# Nanobody mutants against a MarR family regulator

The target was a MarR family EPS-associated transcriptional regulator from Pseudomonadota.

Target sequence: MTPAEQVHLRILRIVEEEPQINQRQLAERLGASLGKTNYLLKALLNKGYIKAGSFLRAEDKLKYAYLLTPEGLGAKLRLTRNYLARKEEEYVAMKVEIERMRAELAAQDDQGKETKH

Starting nanobody, numbered sequentially along the chain: QLQLQESGPGLVKPSETLSLTCTVSGGSVSTDFVLWGWIRQPPGKGLEWIGHILDGRETNYEPSLENRVTISVDTSKNQFSLKLSSVTAADTAVYYCARFDLADSELHRGQGTLVTVSS

In silico complex, binder last:
Amino acid sequence: MTPAEQVHLRILRIVEEEPQINQRQLAERLGASLGKTNYLLKALLNKGYIKAGSFLRAEDKLKYAYLLTPEGLGAKLRLTRNYLARKEEEYVAMKVEIERMRAELAAQDDQGKETKH
Amino acid sequence: QLQLQESGPGLVKPSETLSLTCTVSGGSVSTDFVLWGWIRQPPGKGLEWIGHILDGRETNYEPSLENRVTISVDTSKNQFSLKLSSVTAADTAVYYCARFDLADSELHRGQGTLVTVSS
Repeated sequence: MTPAEQVHLRILRIVEEEPQINQRQLAERLGASLGKTNYLLKALLNKGYIKAGSFLRAEDKLKYAYLLTPEGLGAKLRLTRNYLARKEEEYVAMKVEIERMRAELAAQDDQGKETKH
Repeated sequence: QLQLQESGPGLVKPSETLSLTCTVSGGSVSTDFVLWGWIRQPPGKGLEWIGHILDGRETNYEPSLENRVTISVDTSKNQFSLKLSSVTAADTAVYYCARFDLADSELHRGQGTLVTVSS
């Protein structure tokens, strides 16, 4: 899973949770410049994963929302699945490393006892 | 200083195409991440969203209208337009052009123009 795919997944999740987010707010959530955020949103629009929609809530207020397309929802689910698989592998590797460190410390205690002679 | 001005015929015959133009001054129709759109208010009813165009290429239309609506941009004249085909009396309304800035959620709207569909 590439860094670009990770950022795309994060944007798709934010847009799904907060469809009325504007670009300044999204840039803050991403920790990115407005220009980089603009570029990333254009990429998702061009891929057809999101679209900018508008709707009327009150007579004097019109609100805009980003909407996940069916293709975008599919991409979000696919990327989520890939991210989870990678994180599960990292978790297993971390468990193995922790047990190795415990064994090293146990061996160090035994070595200290044997060398006291 | 940003201003939006609607123009076009105020009377359109049934089955013909309603055609409106919005002239933009104090800003550019080519500005990135701005939605250029049309809304209308039929007599005695609330505002209805018709559709918009993003960055001169990505259009979104109200589903009940999408087979009859075209929104386009003319960058050389700093204008955008609405074409609504096969009109009936139900399309009689005050039509407004609008600008929505996705960077800060700012809305600008024209004063509106009445279009009557009548034989």

Nothing was measured in the lab: every structure was predicted, and each effect was judged from the computed interface.

## Ala103Tyr

Ala103, in the binder's CDR3, only grazed target Asn22, Gln23 and Arg24. With tyrosine there, the mutant ranked worse than the starting design, which remained the reference (the best design so far). It could not be placed reliably on the target, so crowding by the large ring is only a possible explanation.

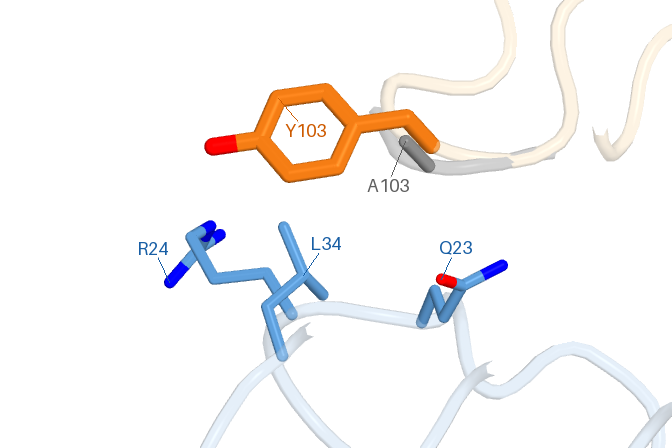
Ala103Tyr beside target Gln23, Arg24 and Leu34, with the old side chain in gray, the new one in orange and target residues in blue. Throughout, dashed lines are the polar contacts of just the one model drawn; the discussion ignores those that don't recur across predictions.

## Ser105Thr

Ser105 in CDR3 formed a hydrogen bond with target Asn22. Threonine reduced predicted binding and left the binding mode uncertain. Since it retains a hydroxyl, its extra methyl group may have been hard to accommodate.

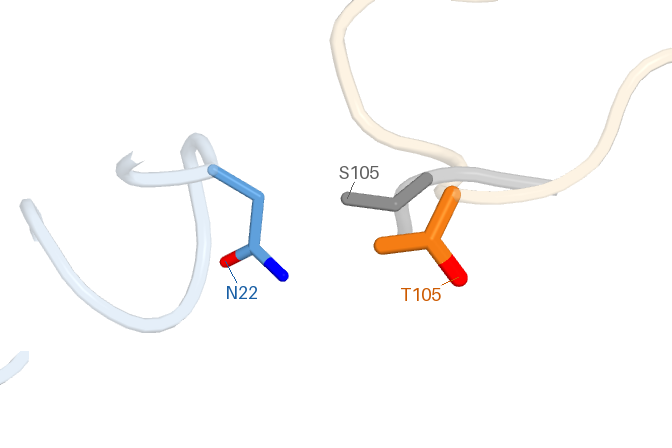
Ser105Thr with target Asn22.

## Leu107Tyr

Leu107 in CDR3 rested against target Leu62. The tyrosine mutant was a better predicted binder and became the reference. Tyr107 lay against the same leucine, so the contacts alone do not explain the gain, although its shape may have suited this patch better.

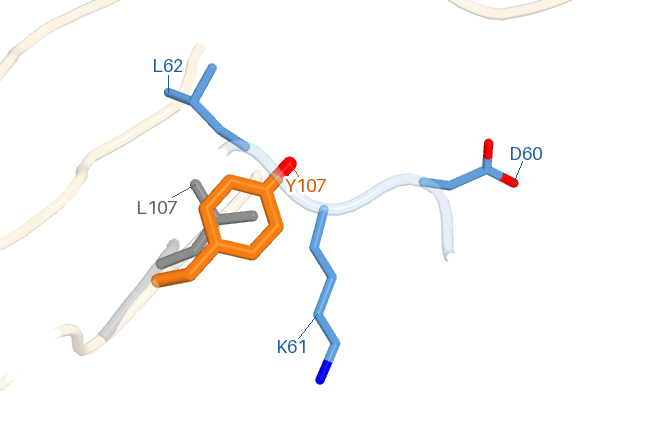
Leu107Tyr near target Asp60, Lys61 and Leu62.

## Ala103Val

In the new reference, the backbone of binder Ala103 was hydrogen-bonded to the backbones of target Gln23 and Arg24. Valine improved predicted binding and was carried forward. It preserved those bonds and added packing against target Gln23 and Leu34. A compact hydrophobic side chain probably filled space that alanine left empty, without disturbing the backbone pairing.

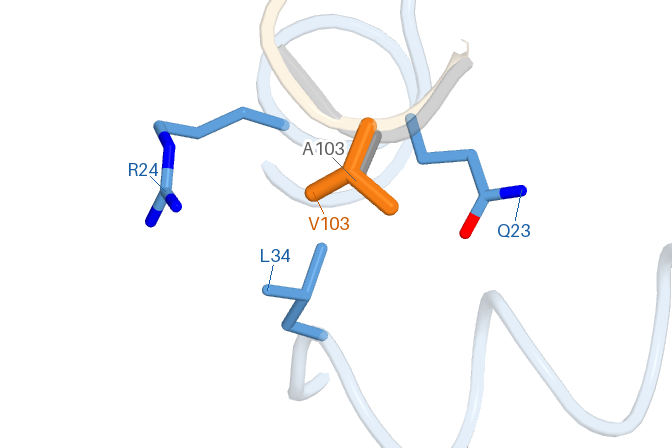
Ala103Val with target Gln23, Arg24 and Leu34.

## Leu35Asp and Leu102Asn

Leu35 in CDR1 made marginal contact with target Ala52, Ser54 and Tyr64. Leu102 in CDR3 leaned on target Tyr64 and shared a backbone hydrogen bond with Gln23. With both replaced, the modelled interaction became much weaker.

Asp35 hydrogen-bonded to target Ser54 and touched Gly53 and Tyr64. Asn102 kept the backbone bond, contacted target Asn22 and Tyr64, and hydrogen-bonded to Tyr66. Contacts appeared elsewhere too, including a salt bridge from binder Glu58 to target Lys51, but binder His52 lost its hold on target Ala52, Gly53 and Ser54. Burying polar groups and disturbing His52 may have cost more than the new bonds returned, though neither edit can be blamed alone.

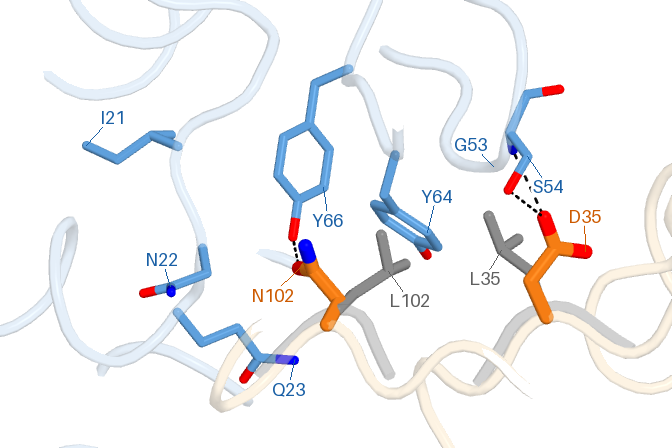
Leu35Asp and Leu102Asn among target Asn22, Gln23, Gly53, Ser54, Tyr64 and Tyr66.

## Val103Ser

Binder Val103 paired with the backbone of target Gln23 and Arg24, while its side chain met Gln23 and Leu34. Serine was predicted to be damaging. The backbone bonds survived but the packing disappeared, which suggests that valine's advantage came from its nonpolar contacts.

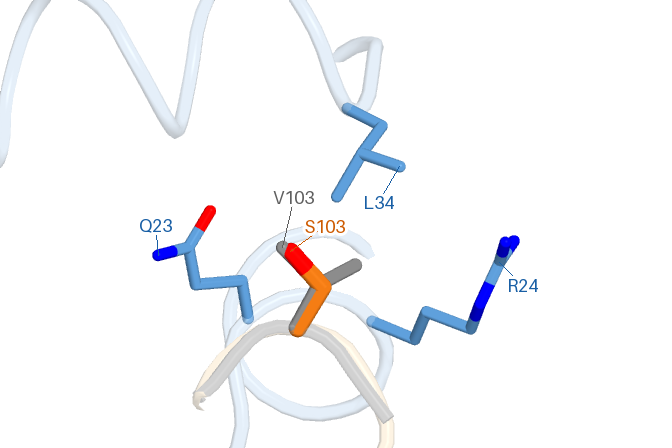
Val103Ser next to target Gln23, Arg24 and Leu34.

## Asp104Trp

Asp104 in CDR3 formed a salt bridge with target Arg24. The tryptophan mutant ranked worse. Its ring lay against target Arg24 and Leu34, but the charge pair was gone, and binder Val103 lost its backbone bond to target Gln23. The added surface apparently did not make up for these polar interactions.

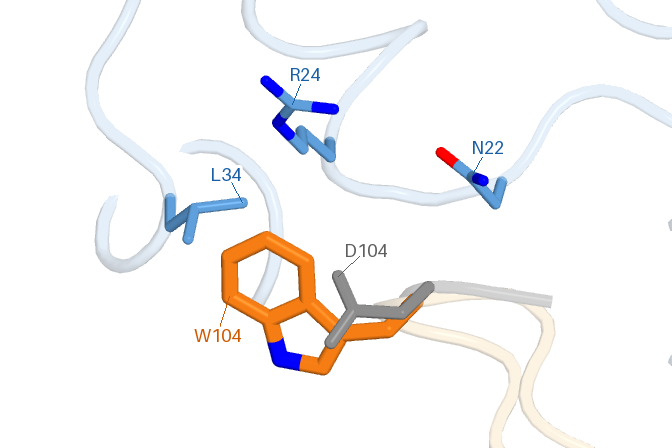
Asp104Trp with target Asn22, Arg24 and Leu34.

## Phe100Val

Phe100 in CDR3 sat against Leu62 and Tyr64 on a target strand. Valine strengthened the modelled interaction, and this mutant became the reference. Val100 touched the same two residues, so no new partner accounted for the gain. An aliphatic side chain may simply have fitted more easily than the bulky aromatic ring.

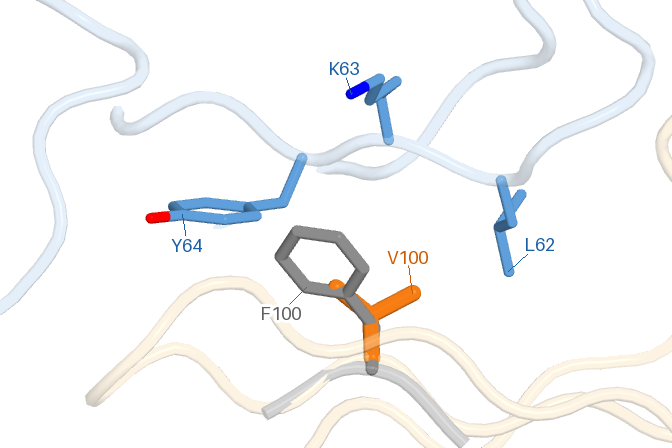
Phe100Val alongside target Leu62, Lys63 and Tyr64.

## Val103Pro

Binder Val103 now packed against target Gln23, Arg24 and Leu34 and still made its backbone bonds to the first two. Proline greatly reduced predicted binding, and no dependable complex emerged. Proline has no amide hydrogen and restricts backbone geometry, either of which could have disrupted the pairing.

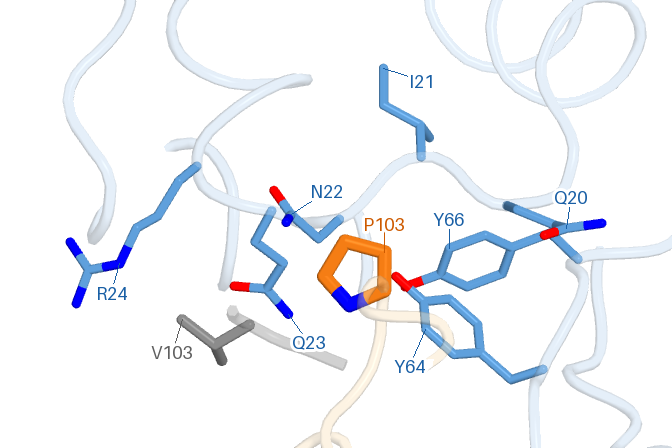
Val103Pro laid onto the earlier design's pose, near target Asn22, Gln23, Arg24, Tyr64 and Tyr66.

## Leu35Ser and Asp104Leu

In this reference, binder Leu35 contacted target Tyr64, and binder Asp104 only brushed target Asn22 and Arg24. The double mutant was a far poorer predicted binder. Its position on the target was unresolved, so no contacts could explain the drop. Lost hydrophobic packing at 35, lost charge near target Arg24, or both could have contributed.

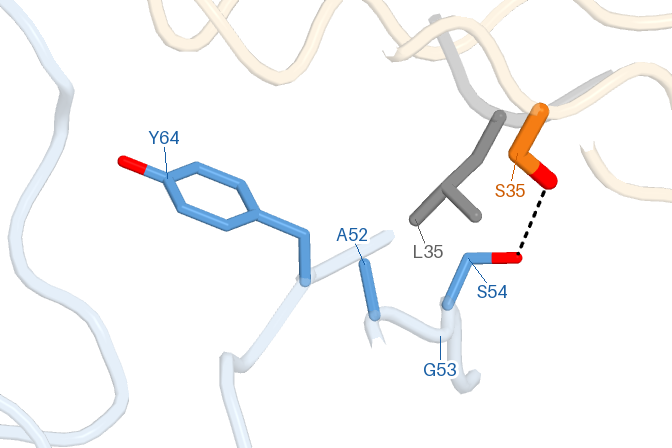
The Leu35Ser edit with target Ala52, Gly53, Ser54 and Tyr64.

## Ser105Leu

Binder Ser105 was by now hydrogen-bonded to both Asn22 and Tyr64 of the target. The leucine mutant ranked far worse and had no trustworthy placement. Leucine removes the hydroxyl and adds bulk. Together with the milder loss for threonine, this points to a site that prefers a very small polar residue.

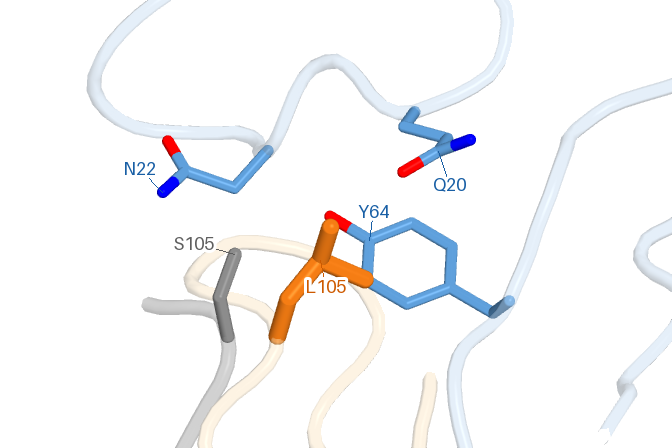
Ser105Leu superimposed on the earlier design's pose, with target Gln20, Asn22 and Tyr64.

## Tyr107Ile

Binder Tyr107 lay across target Lys61 and Leu62. Predicted binding was essentially unchanged with isoleucine, and the reference kept tyrosine. Ile107 touched only Leu62. Other contacts shifted as well, with binder Leu35 trading target Tyr64 for Gly53 and Ser54. Neither an aromatic ring nor the Lys61 contact therefore seemed necessary, and why leucine had done less well remained unclear.

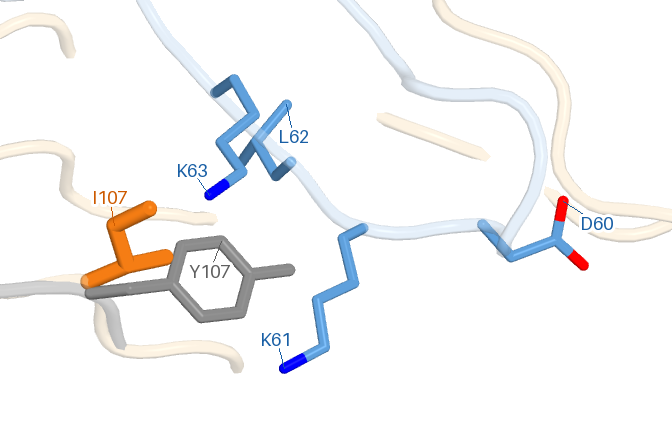
Tyr107Ile near target Asp60, Lys61, Leu62 and Lys63.

## Asp101Arg

Asp101 in CDR3 had only a glancing contact with target Tyr64. The modelled interaction weakened when it became arginine. Arg101 found no consistent partner on the target, and binder Val103 stopped packing against target Gln23. The effect may have been indirect, through the shape of the loop or the reversal of its charge at this position.

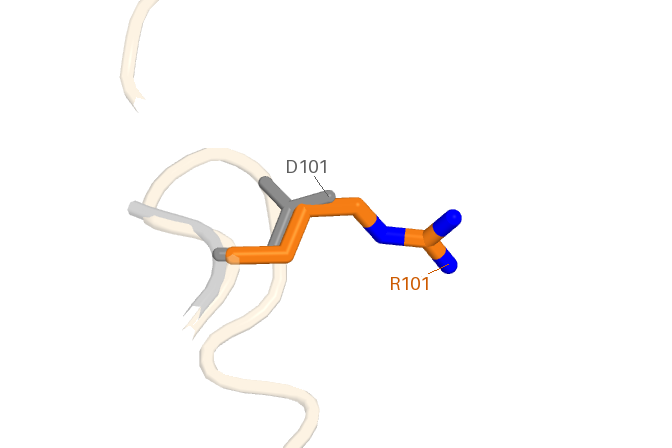
Asp101Arg, with no target residue close enough to be drawn.

## Val100Leu

Binder Val100 was in contact with target Leu62 and Tyr64. Leucine was predicted to be tolerated, with no clear gain, so valine stayed. Leu100 kept both partners and also reached target Lys63. The site appeared to accept either aliphatic residue more readily than phenylalanine.

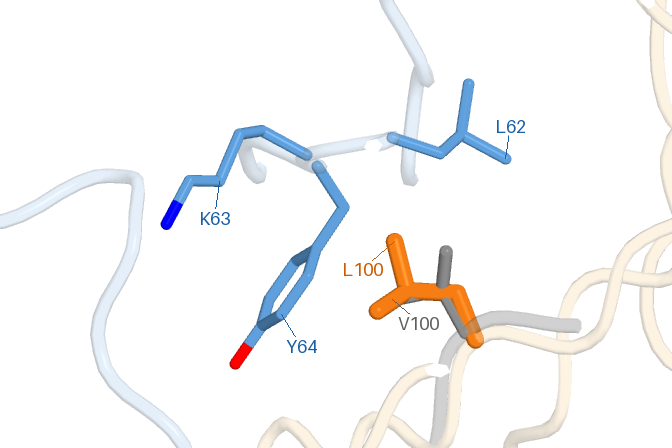
Val100Leu beside target Leu62, Lys63 and Tyr64.

## Arg57Tyr

Arg57 in CDR2 was only just in reach of target Asn46. The tyrosine mutant ranked about level with the reference and was not carried forward. Tyr57 settled against Leu45 on the target helix, while binder Glu58 gained contact with target Lys51 and a hydrogen bond to the Ala52 backbone. These additions brought no net benefit, suggesting that position 57 contributed little with either residue.

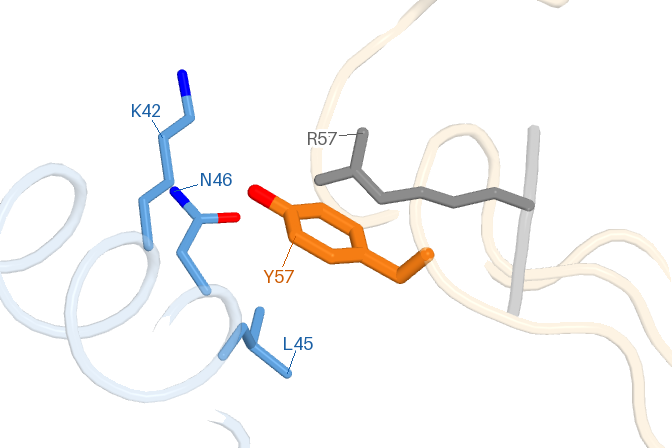
Arg57Tyr with target Lys42, Leu45 and Asn46.

## Phe33Gln

Phe33 in CDR1 nestled among target Gln23, Asn38, Leu41, Lys42 and Leu45. Glutamine made the nanobody a poorer predicted binder. Gln33 hydrogen-bonded to target Gln23 and still touched Lys42, but no longer reached Asn38, Leu41 or Leu45. Binder Val103 also lost its packing against Gln23. The new bond was probably a poor exchange for a ring that covered this partly hydrophobic helical surface.

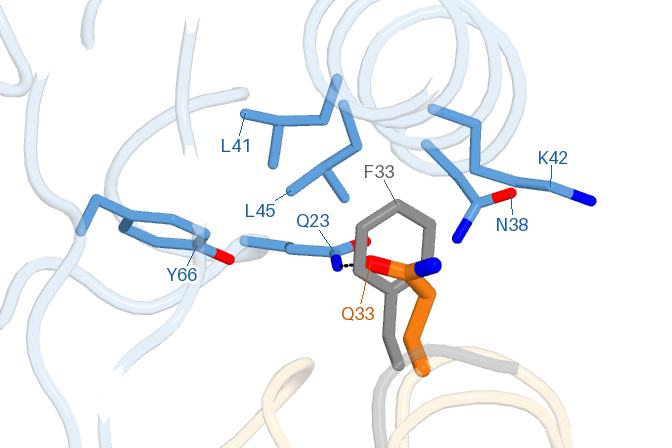
Phe33Gln among target Gln23, Asn38, Leu41, Lys42, Leu45 and Tyr66.

## Glu58Tyr and Leu102Met

Glu58 in CDR2 had no persistent target contact. Leu102 in CDR3 packed against target Tyr64 and Tyr66 and bonded to the Gln23 backbone. Together the edits were predicted to be advantageous, and both were kept.

Tyr58 rested on target Leu45 and hydrogen-bonded to Asn46. Met102 retained leucine's contacts and extended to target Ala52. Binder Leu54 also gained contact with Leu45, while binder Ser105 lost its bond to Tyr64. Better coverage of the helix, a closer fit by the flexible methionine, or both may explain the gain, as neither edit was tried alone.

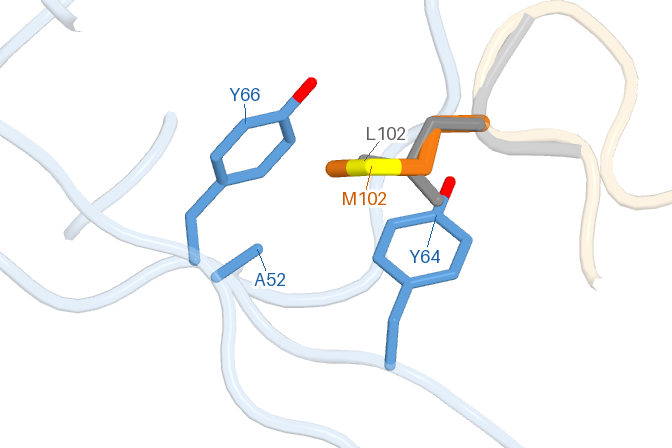
The Leu102Met edit with target Ala52, Tyr64 and Tyr66.

## Final design

The best design combined Glu58Tyr, Phe100Val, Leu102Met, Ala103Val and Leu107Tyr. It ranked far better than the start, and its interface was predicted with confidence.

Final sequence: QLQLQESGPGLVKPSETLSLTCTVSGGSVSTDFVLWGWIRQPPGKGLEWIGHILDGRYTNYEPSLENRVTISVDTSKNQFSLKLSSVTAADTAVYYCARVDMVDSEYHRGQGTLVTVSS

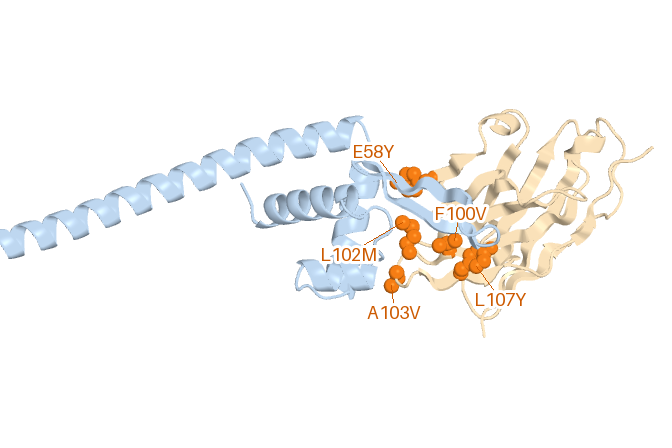
The whole final complex, with the target in pale blue, the binder in pale orange and side chains that differ from the start as orange spheres.

## What this target wants from a binder

The predictions favored a CDR3 whose backbone at 102 and 103 paired with target Gln23 and Arg24, surrounded by well-sized hydrophobic side chains. These were valine at 103 facing target Leu34, valine or leucine at 100 facing Leu62 and Tyr64, and tyrosine or isoleucine at 107 facing Leu62. Serine was preferred at 105, beside target Asn22, and the aspartates at 101 and 104 outranked the replacements tried.

Outside CDR3, the favored design covered target Leu41 and Leu45 with Phe33 and placed Tyr58 by Leu45 and Asn46, the latter supported only jointly with Met102. Binder His52 held the target strand from Ala52 to Ser54, and binder Asp32 and Asp55 paired with target Lys42, though none of these three was edited.

The predictions disfavored proline, tyrosine or serine at 103, larger residues at 105, phenylalanine at 100 and glutamine at 33. Both double mutants that made Leu35 polar also ranked far worse. In these models, extra hydrogen bonds did not compensate for giving up well-placed hydrophobic side chains.